# Mutating a minibinder against ribosomal RNA large subunit methyltransferase H

The target is ribosomal RNA large subunit methyltransferase H from Alphaproteobacteria.

Target sequence: MKIIIFAFGSFNNSPYKIIFEEFIKRITFKIELRELKLKNANNLNSDLLKQKECEIILNNIKKDDVIIALDEKGKQLDSVEFSKIINNYRINCSRDIIFILGGADGLDQMIIKRANLVMSLSKMTLPHLMARIVLIEQIYRAQTIINNHPYHRV

Starting binder sequence: GAEEMLRLARSVHDGPAGGALTLSDRIDLLRYVVRYLEAPDDPAERRRQERQVRRIRRRAERRLRAAQ

The two are predicted to dock like this:
């Protein structure tokens, strides 16, 4: 089982990349970030941008992959609930778990419909690079809960 | 510098009171580290962000003691 994060755009040399990599070092699950690229995005309206992002996402997933879509209207989970969901997929199947971060305008309904879970990181809108490091931090916390690590005691 | 801030942030995040950090605290902690790293030539801004990280630590420590 591998955890894969799909996100559009690059960290470039931002400080967000440094923080993301600090969490990657501490996560023992097989995990990777795939920075997906969308050509000519500057000229697309919201609906067309979401459709093009959806096409790229669907071309990069397999039928049996577990899809967790991140959307502002998704279910809000506490860290214990999230850790149980991750652990259940880890124990009960050998499929990859793919977290999908949409672009600024959210995710196309086809992705939402395909997703095994639609969740929200925060009630507040997060800048897209910030969303990545919040997600990786929550995955790390889920690992510590699964392993009964003192990091998460409340 | 940058390495010192990352060590401080790790000590807050992974330390004894790390489990008492709320989600909001964890988001704020990450924001303060980013702001610090974005200001390599602004010592006053870096000191402000370091103080904010330390304030988060104190807040988490109070929660840990209150839960005992």
């Amino acid at each position: 089982m591998k955890i894969i994060i799909f996100a559009f755009g690059s960290f470039n040399n931002s400080p967000y990349k440094i923080i993301f990599e600090e969490f990657i070092k501490r996560i023992t699950f097989k995990i990777e970030l795939r920075e997906l690229k969308l050509k000519n995005a500057n000229n697309l309206n919201s609906d067309l941008l979401k459709q093009k992002e959806c096409e790229i996402i669907l071309n990069n997933i397999k039928k049996d992959d577990v899809i967790i879509a991140l959307d502002e209207k998704g279910k809000q989970l506490d860290s214990v609930e999230f850790s149980k969901i991750i652990n259940n997929y880890r124990i009960n199947c050998s499929r990859d778990i793919i977290f999908i971060l949409g672009g600024a305008d959210g995710l196309d309904q086809m992705i939402i419909k395909r997703a095994n879970l639609v969740m929200s990181l925060s009630k507040m809108t997060l800048p897209h690079l910030m969303a990545r490091i919040v997600l990786i931090e929550q995955i790390y916390r889920a690992q510590t809960i699964i392993n009964n690590h003192p990091y998460h005691r409340v | 510098g940058a390495e010192e801030m990352l060590r401080l942030a790790r000590s807050v995040h992974d330390g004894p009171a790390g489990g008492a950090l709320t989600l909001s605290d964890r988001i704020d902690l990450l924001r303060y580290v980013v702001r610090y790293l974005e200001a390599p030539d602004d010592p006053a801004e870096r000191r402000r962000q370091e103080r904010q990280v330390r304030r988060i630590r104190r807040r988490a420590e109070r929660r840990l003691r209150a839960a005992q």

All structures are predicted, and effects on binding are judged by a model's score for the interface, not by experiment.

## Variant 1: L30H + R31D

In the starting binder, the initial template, L30 lies on helix 2 against target F23, M130, I133, V134 and E137, while R31 grazes target L126 and M130. The variant is far inferior by the score and has no reliable pose. A polar histidine probably suits this largely hydrophobic patch poorly, although the charge reversal next door may contribute.

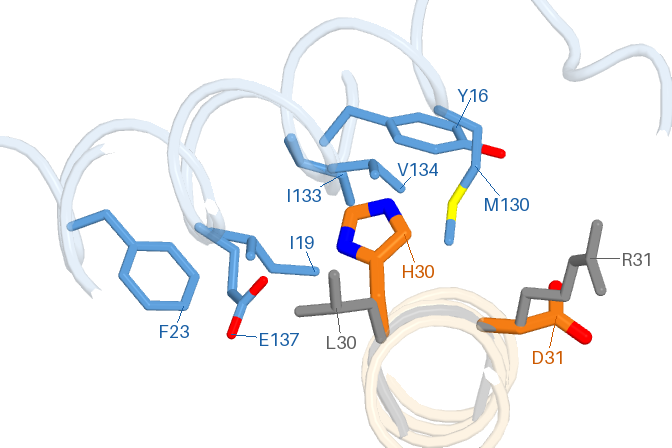
L30H + R31D on the template's pose, with old side chains gray, new ones orange and target residues, including F23, M130, I133 and V134, blue. Dashes in these pictures mark polar contacts in a single prediction; the text counts only contacts that most of the models share.

## Variant 2: D14Y + L37I

Binder D14, on helix 1, forms a salt bridge with target R26, and L37, on helix 2, rests against target P15. The modelled interface deteriorates, and the binder cannot be placed with confidence. Tyrosine gives up the charge pairing and isoleucine alters the shape of a packing side chain, so either could be responsible.

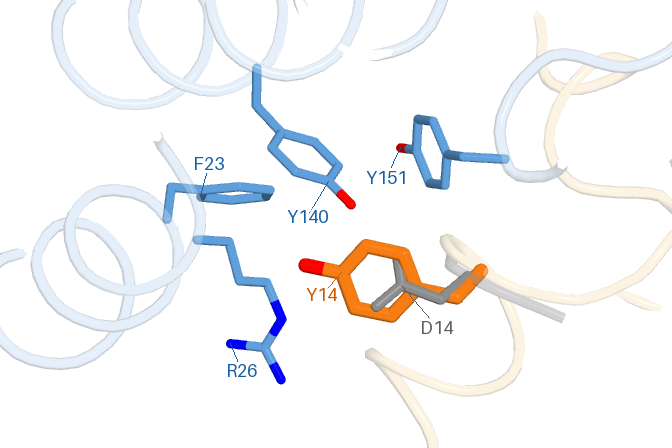
D14Y with target F23, R26, Y140 and Y151.

## Variant 3: S11E + H13L

Both positions are on helix 1. S11 has no lasting target contact, whereas H13 lies against target F23, E137 and Y140 and hydrogen-bonds to target R26 and E137. This variant is far superior by the score and becomes the template.

E11 still makes no consistent contact, and L13 keeps only F23. Elsewhere, binder D14 now packs against target Y140, and binder L6 shifts from target I18 to E22. Leucine may fit the aromatic ring well enough to outweigh the lost hydrogen bonds, although its effect is not separated from that of S11E.

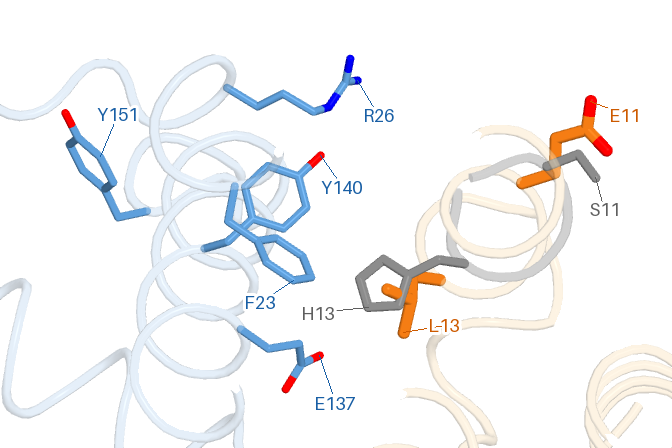
H13L + S11E with target F23, R26, E137, Y140 and Y151.

## Variant 4: D14E + I27M

Binder D14 now pairs with target R26 and both packs against and hydrogen-bonds to target Y140. I27, on helix 2, touches target V134. The modelled interface deteriorates sharply, leaving no dependable pose. Glutamate keeps the charge but reaches one carbon farther, which may misalign these polar contacts. The more flexible methionine could also fit V134 less well.

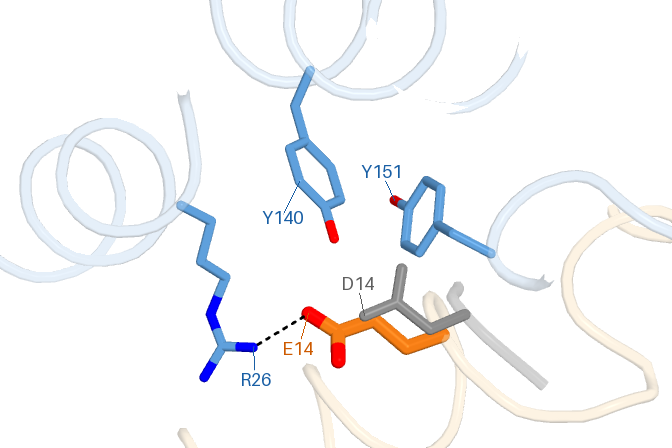
D14E with target R26, Y140 and Y151.

## Variant 5: A20M + R57Q

Neither binder A20, in a loop, nor R57, on helix 3, touches the target consistently. The modelled interface improves, and both mutations enter the template. M20 and Q57 also lack lasting contacts, so the contacts do not explain the gain.

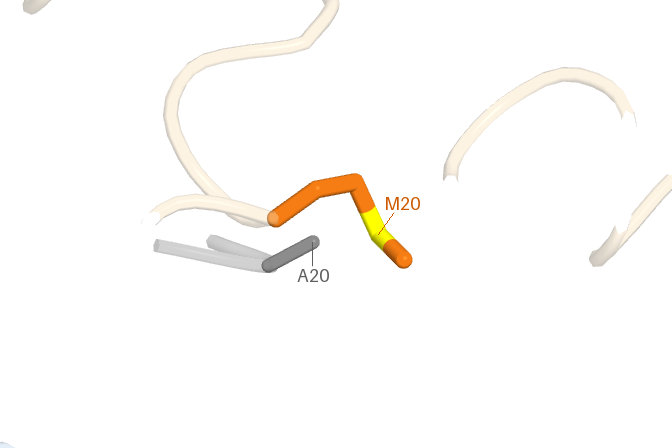
A20M, with no target residue near enough to be drawn.

## Variant 6: L6N + L23F

Binder L6, on helix 1, leans on target E22, and L23, on helix 2, just brushes target L121 and Q138. By the score the variant is much inferior, and its placement is uncertain. Asparagine offers less nonpolar surface and favors helices less than leucine, while phenylalanine may be too bulky for position 23.

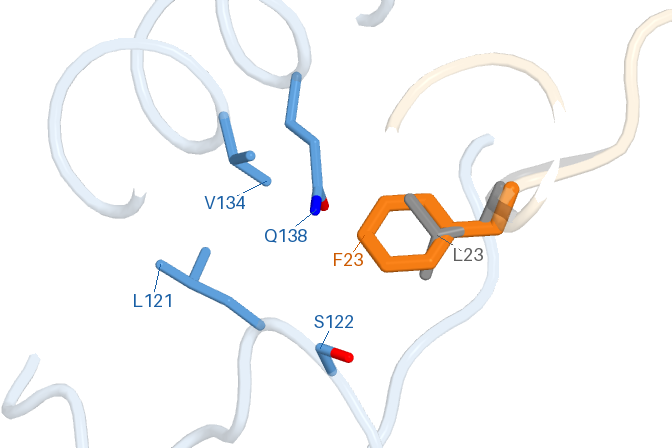
L23F on the template's pose, with target L121, S122, V134 and Q138.

## Variant 7: L6A + D14E

These mutations replace binder L6, beside target E22, and D14, the partner of target R26 and Y140. A large deterioration of the modelled interface follows, with no trustworthy pose. Alanine presumably cannot supply leucine's packing, but the recurrence of D14E also casts suspicion on the longer acid.

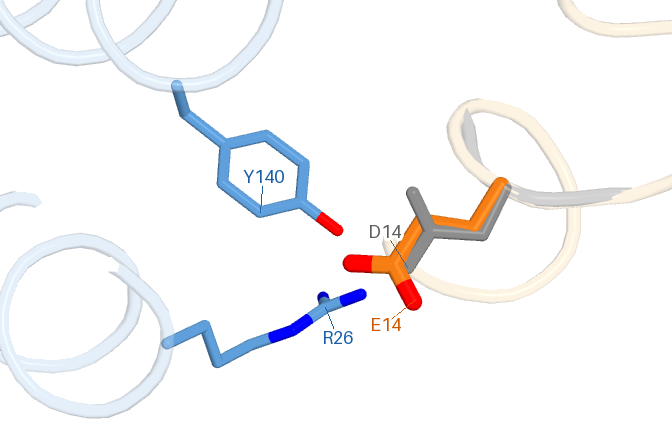
D14E on the template's pose, with target R26 and Y140.

## Variant 8: A9Y + E38Q

Binder A9, on helix 1, has no consistent target partner, and E38, on helix 2, sits against target P15. The variant is about level by the score, so the template is retained.

Y9 reaches target F23, and Q38 keeps the P15 contact. Binder L37 gains target I18, but binder L30 loses F23. The new packing may simply offset what is lost.

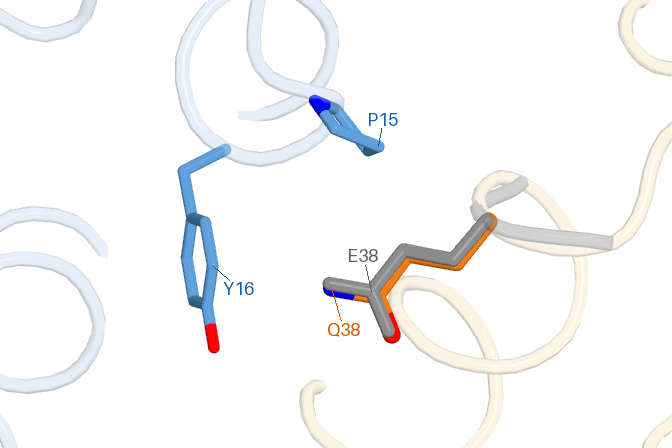
E38Q with target P15 and Y16.

## Variant 9: L23F + V34I

On binder helix 2, L23 lightly touches target L121 and Q138, and V34 nestles against target Y16 and I19. The result is greatly inferior by the score, and no pose is predicted with confidence. Both side chains stay hydrophobic but grow, which suggests that at least one site has little spare room.

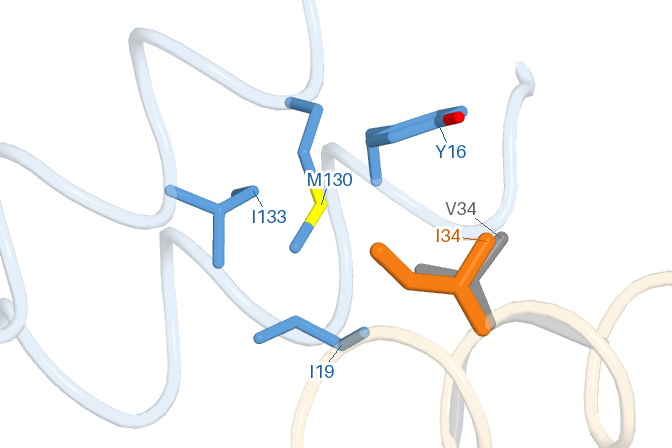
V34I with target Y16, I19, M130 and I133.

## Variant 10: D14E + R31Q

Binder D14 engages target R26 and Y140, while R31 only skims target L126 and M130. The modelled interface deteriorates severely, and the binder's position is unresolved. D14E has now fared poorly with three different partners. This points to a need for aspartate's shorter reach, though the mutation is not tested alone.

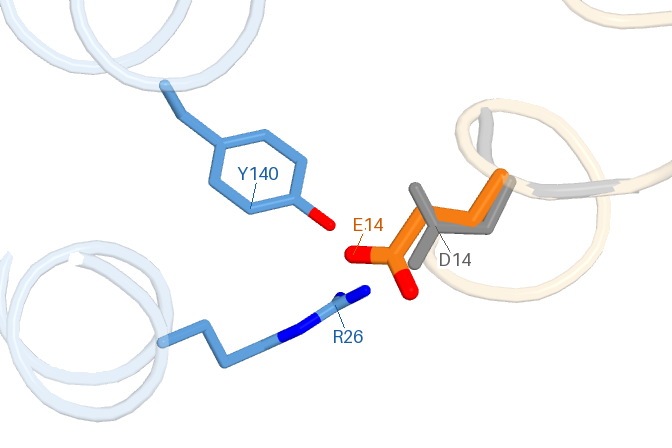
D14E on the template's pose, with target R26 and Y140.

## Variant 11: L6E + R31I

Binder L6 packs against target E22, and R31 lies at the fringe of target L126 and M130. The variant proves far inferior by the score and lacks a reliable pose. Glutamate at position 6 would replace nonpolar packing with a like charge beside E22. The sparse contacts of R31 say little about its share in the loss.

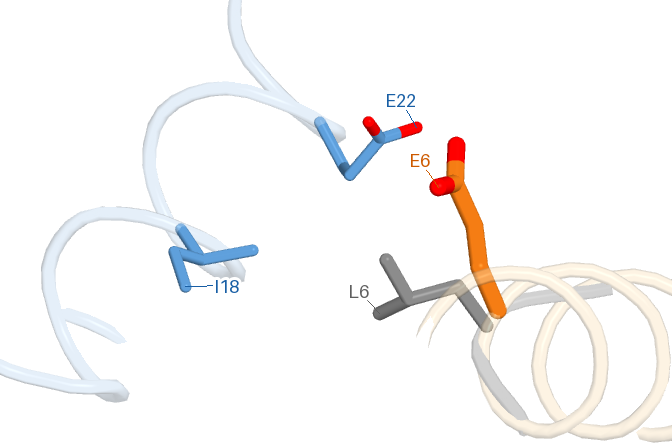
L6E on the template's pose, with target I18 and E22.

## Variant 12: L23Q + E38M

Binder L23 makes glancing contact with target L121 and Q138, and E38 meets target P15. The modelled interface deteriorates greatly.

The binder adopts a different pose, in which Q23 hydrogen-bonds to target R26 and M38 lies against target V134. These contacts belong to a new arrangement and are not additions to the old one. Losing leucine may unsettle the original fit, or methionine may favor another hydrophobic patch.

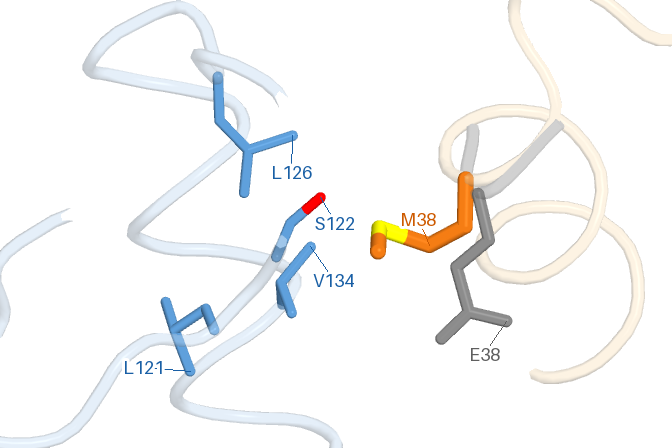
E38M with target L121, S122, L126 and V134, the old binder being laid onto the new pose.

## Variant 13: L6N + R10E

On binder helix 1, L6 touches target E22, and R10 lies against target R26 despite their like charges. The score rates the variant as far inferior, and no confident placement emerges. A glutamate might seem a better partner for R26, but it could also repel target E22, with which R10 forms a salt bridge in the starting design. The loss of L6 may equally be responsible.

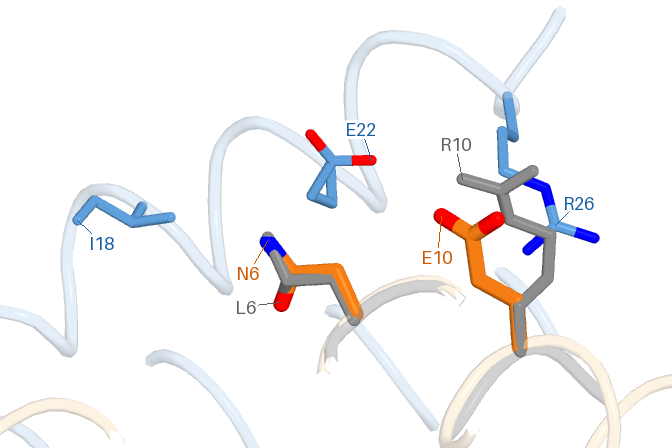
R10E + L6N on the template's pose, with target I18, E22 and R26.

## Variant 14: A9M + E38A

Binder A9 makes no lasting target contact, and E38 rests on target P15. The modelled interface improves, and this variant becomes the template.

M9 packs against target F23, A38 only grazes P15, and binder L37 gains target I18. Unlike in the A9Y + E38Q variant, binder L30 keeps its contact with F23. Flexible methionine may share that ring more easily than tyrosine does, although the smaller residue at position 38 could also help.

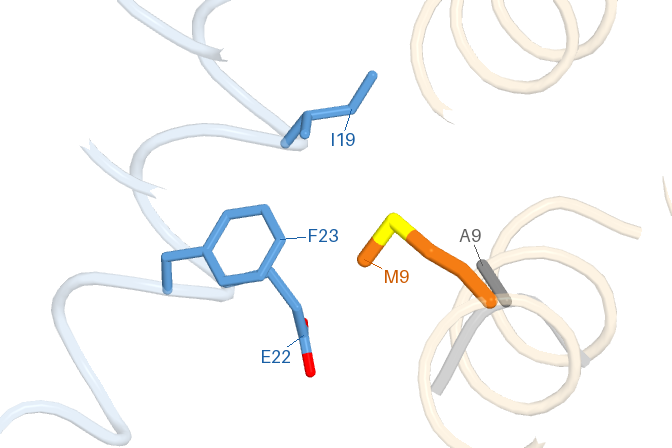
A9M with target I19, E22 and F23.

## Variant 15: L13V + L37R

Binder L13 sits against target F23, and L37 now covers target P15, I18 and I19. The variant is inferior by a wide margin on the score and has no dependable pose. Valine may be too short to meet F23, and arginine would bring a charge onto a nonpolar patch.

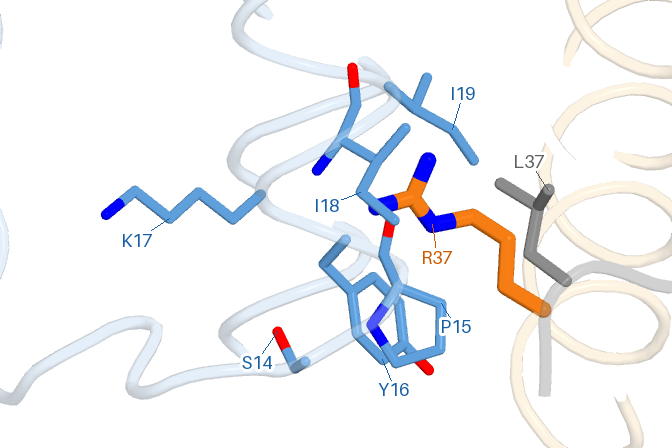
L37R on the template's pose, with target residues including P15, Y16, I18 and I19.

## Variant 16: L13Q + R31M

Binder L13 contacts target F23, while R31 faintly touches target L126 and M130. The modelled interface deteriorates steeply, and the pose is uncertain. Polar glutamine is probably a poorer partner for F23 than leucine. However, every variant that replaces R31 also fares poorly, so that mutation cannot be discounted.

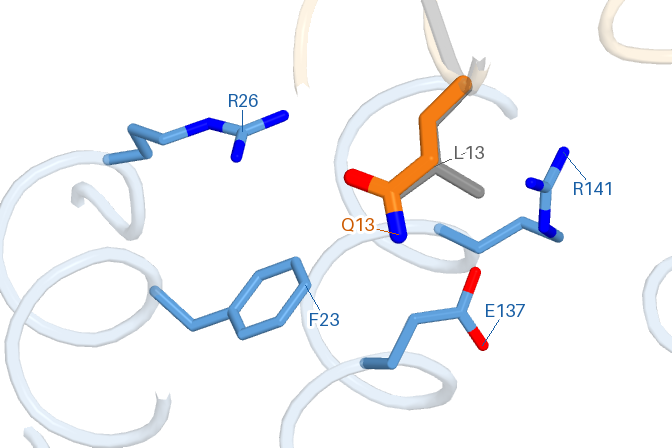
L13Q with target F23, R26, E137 and R141.

## The resulting design

The best design is variant 14, which carries A9M, S11E, H13L, A20M, E38A and R57Q. It is far superior to the starting binder by the score, and its interface is predicted with confidence.

Final binder sequence: GAEEMLRLMREVLDGPAGGMLTLSDRIDLLRYVVRYLAAPDDPAERRRQERQVRRIQRRAERRLRAAQ

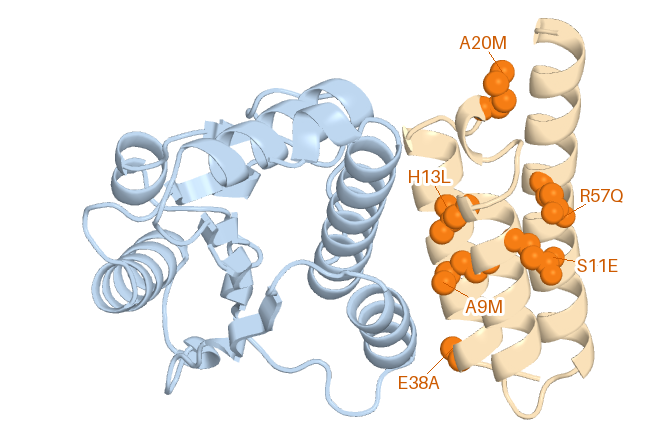
The final complex, with the target pale blue, the binder pale orange and side chains that differ from the start as orange spheres.

## What the predictions favor on this target

The predictions favor two binder helices that present aliphatic side chains to a largely hydrophobic surface. Binder M9, L13 and L30 converge on target F23, with L30 also reaching target I133, V134 and E137. Binder I27 meets target V134, and binder V33, V34 and L37 together cover target P15, Y16, I18 and I19. Binder L6 lies against target I18 and E22. Alanine suffices at binder position 38.

Polar contacts complete the modelled interface. Binder R10 pairs with target E22, and binder D14 hydrogen-bonds to target Y140. Binder R26 forms a salt bridge with target E137 and a hydrogen bond with target S79. These contacts suggest keeping the two arginines and the short acid.

The predictions argue against polar or charged replacements for binder L6, L13, L30 and L37, and against shortening L6 or L13. Even conservative mutations such as D14E and V34I occur only in much inferior variants, and L23 and R31 appear worth keeping despite their light contacts. Because every mutation is made as one of a pair, these preferences remain inferences, firmest where a pattern recurs with different partners.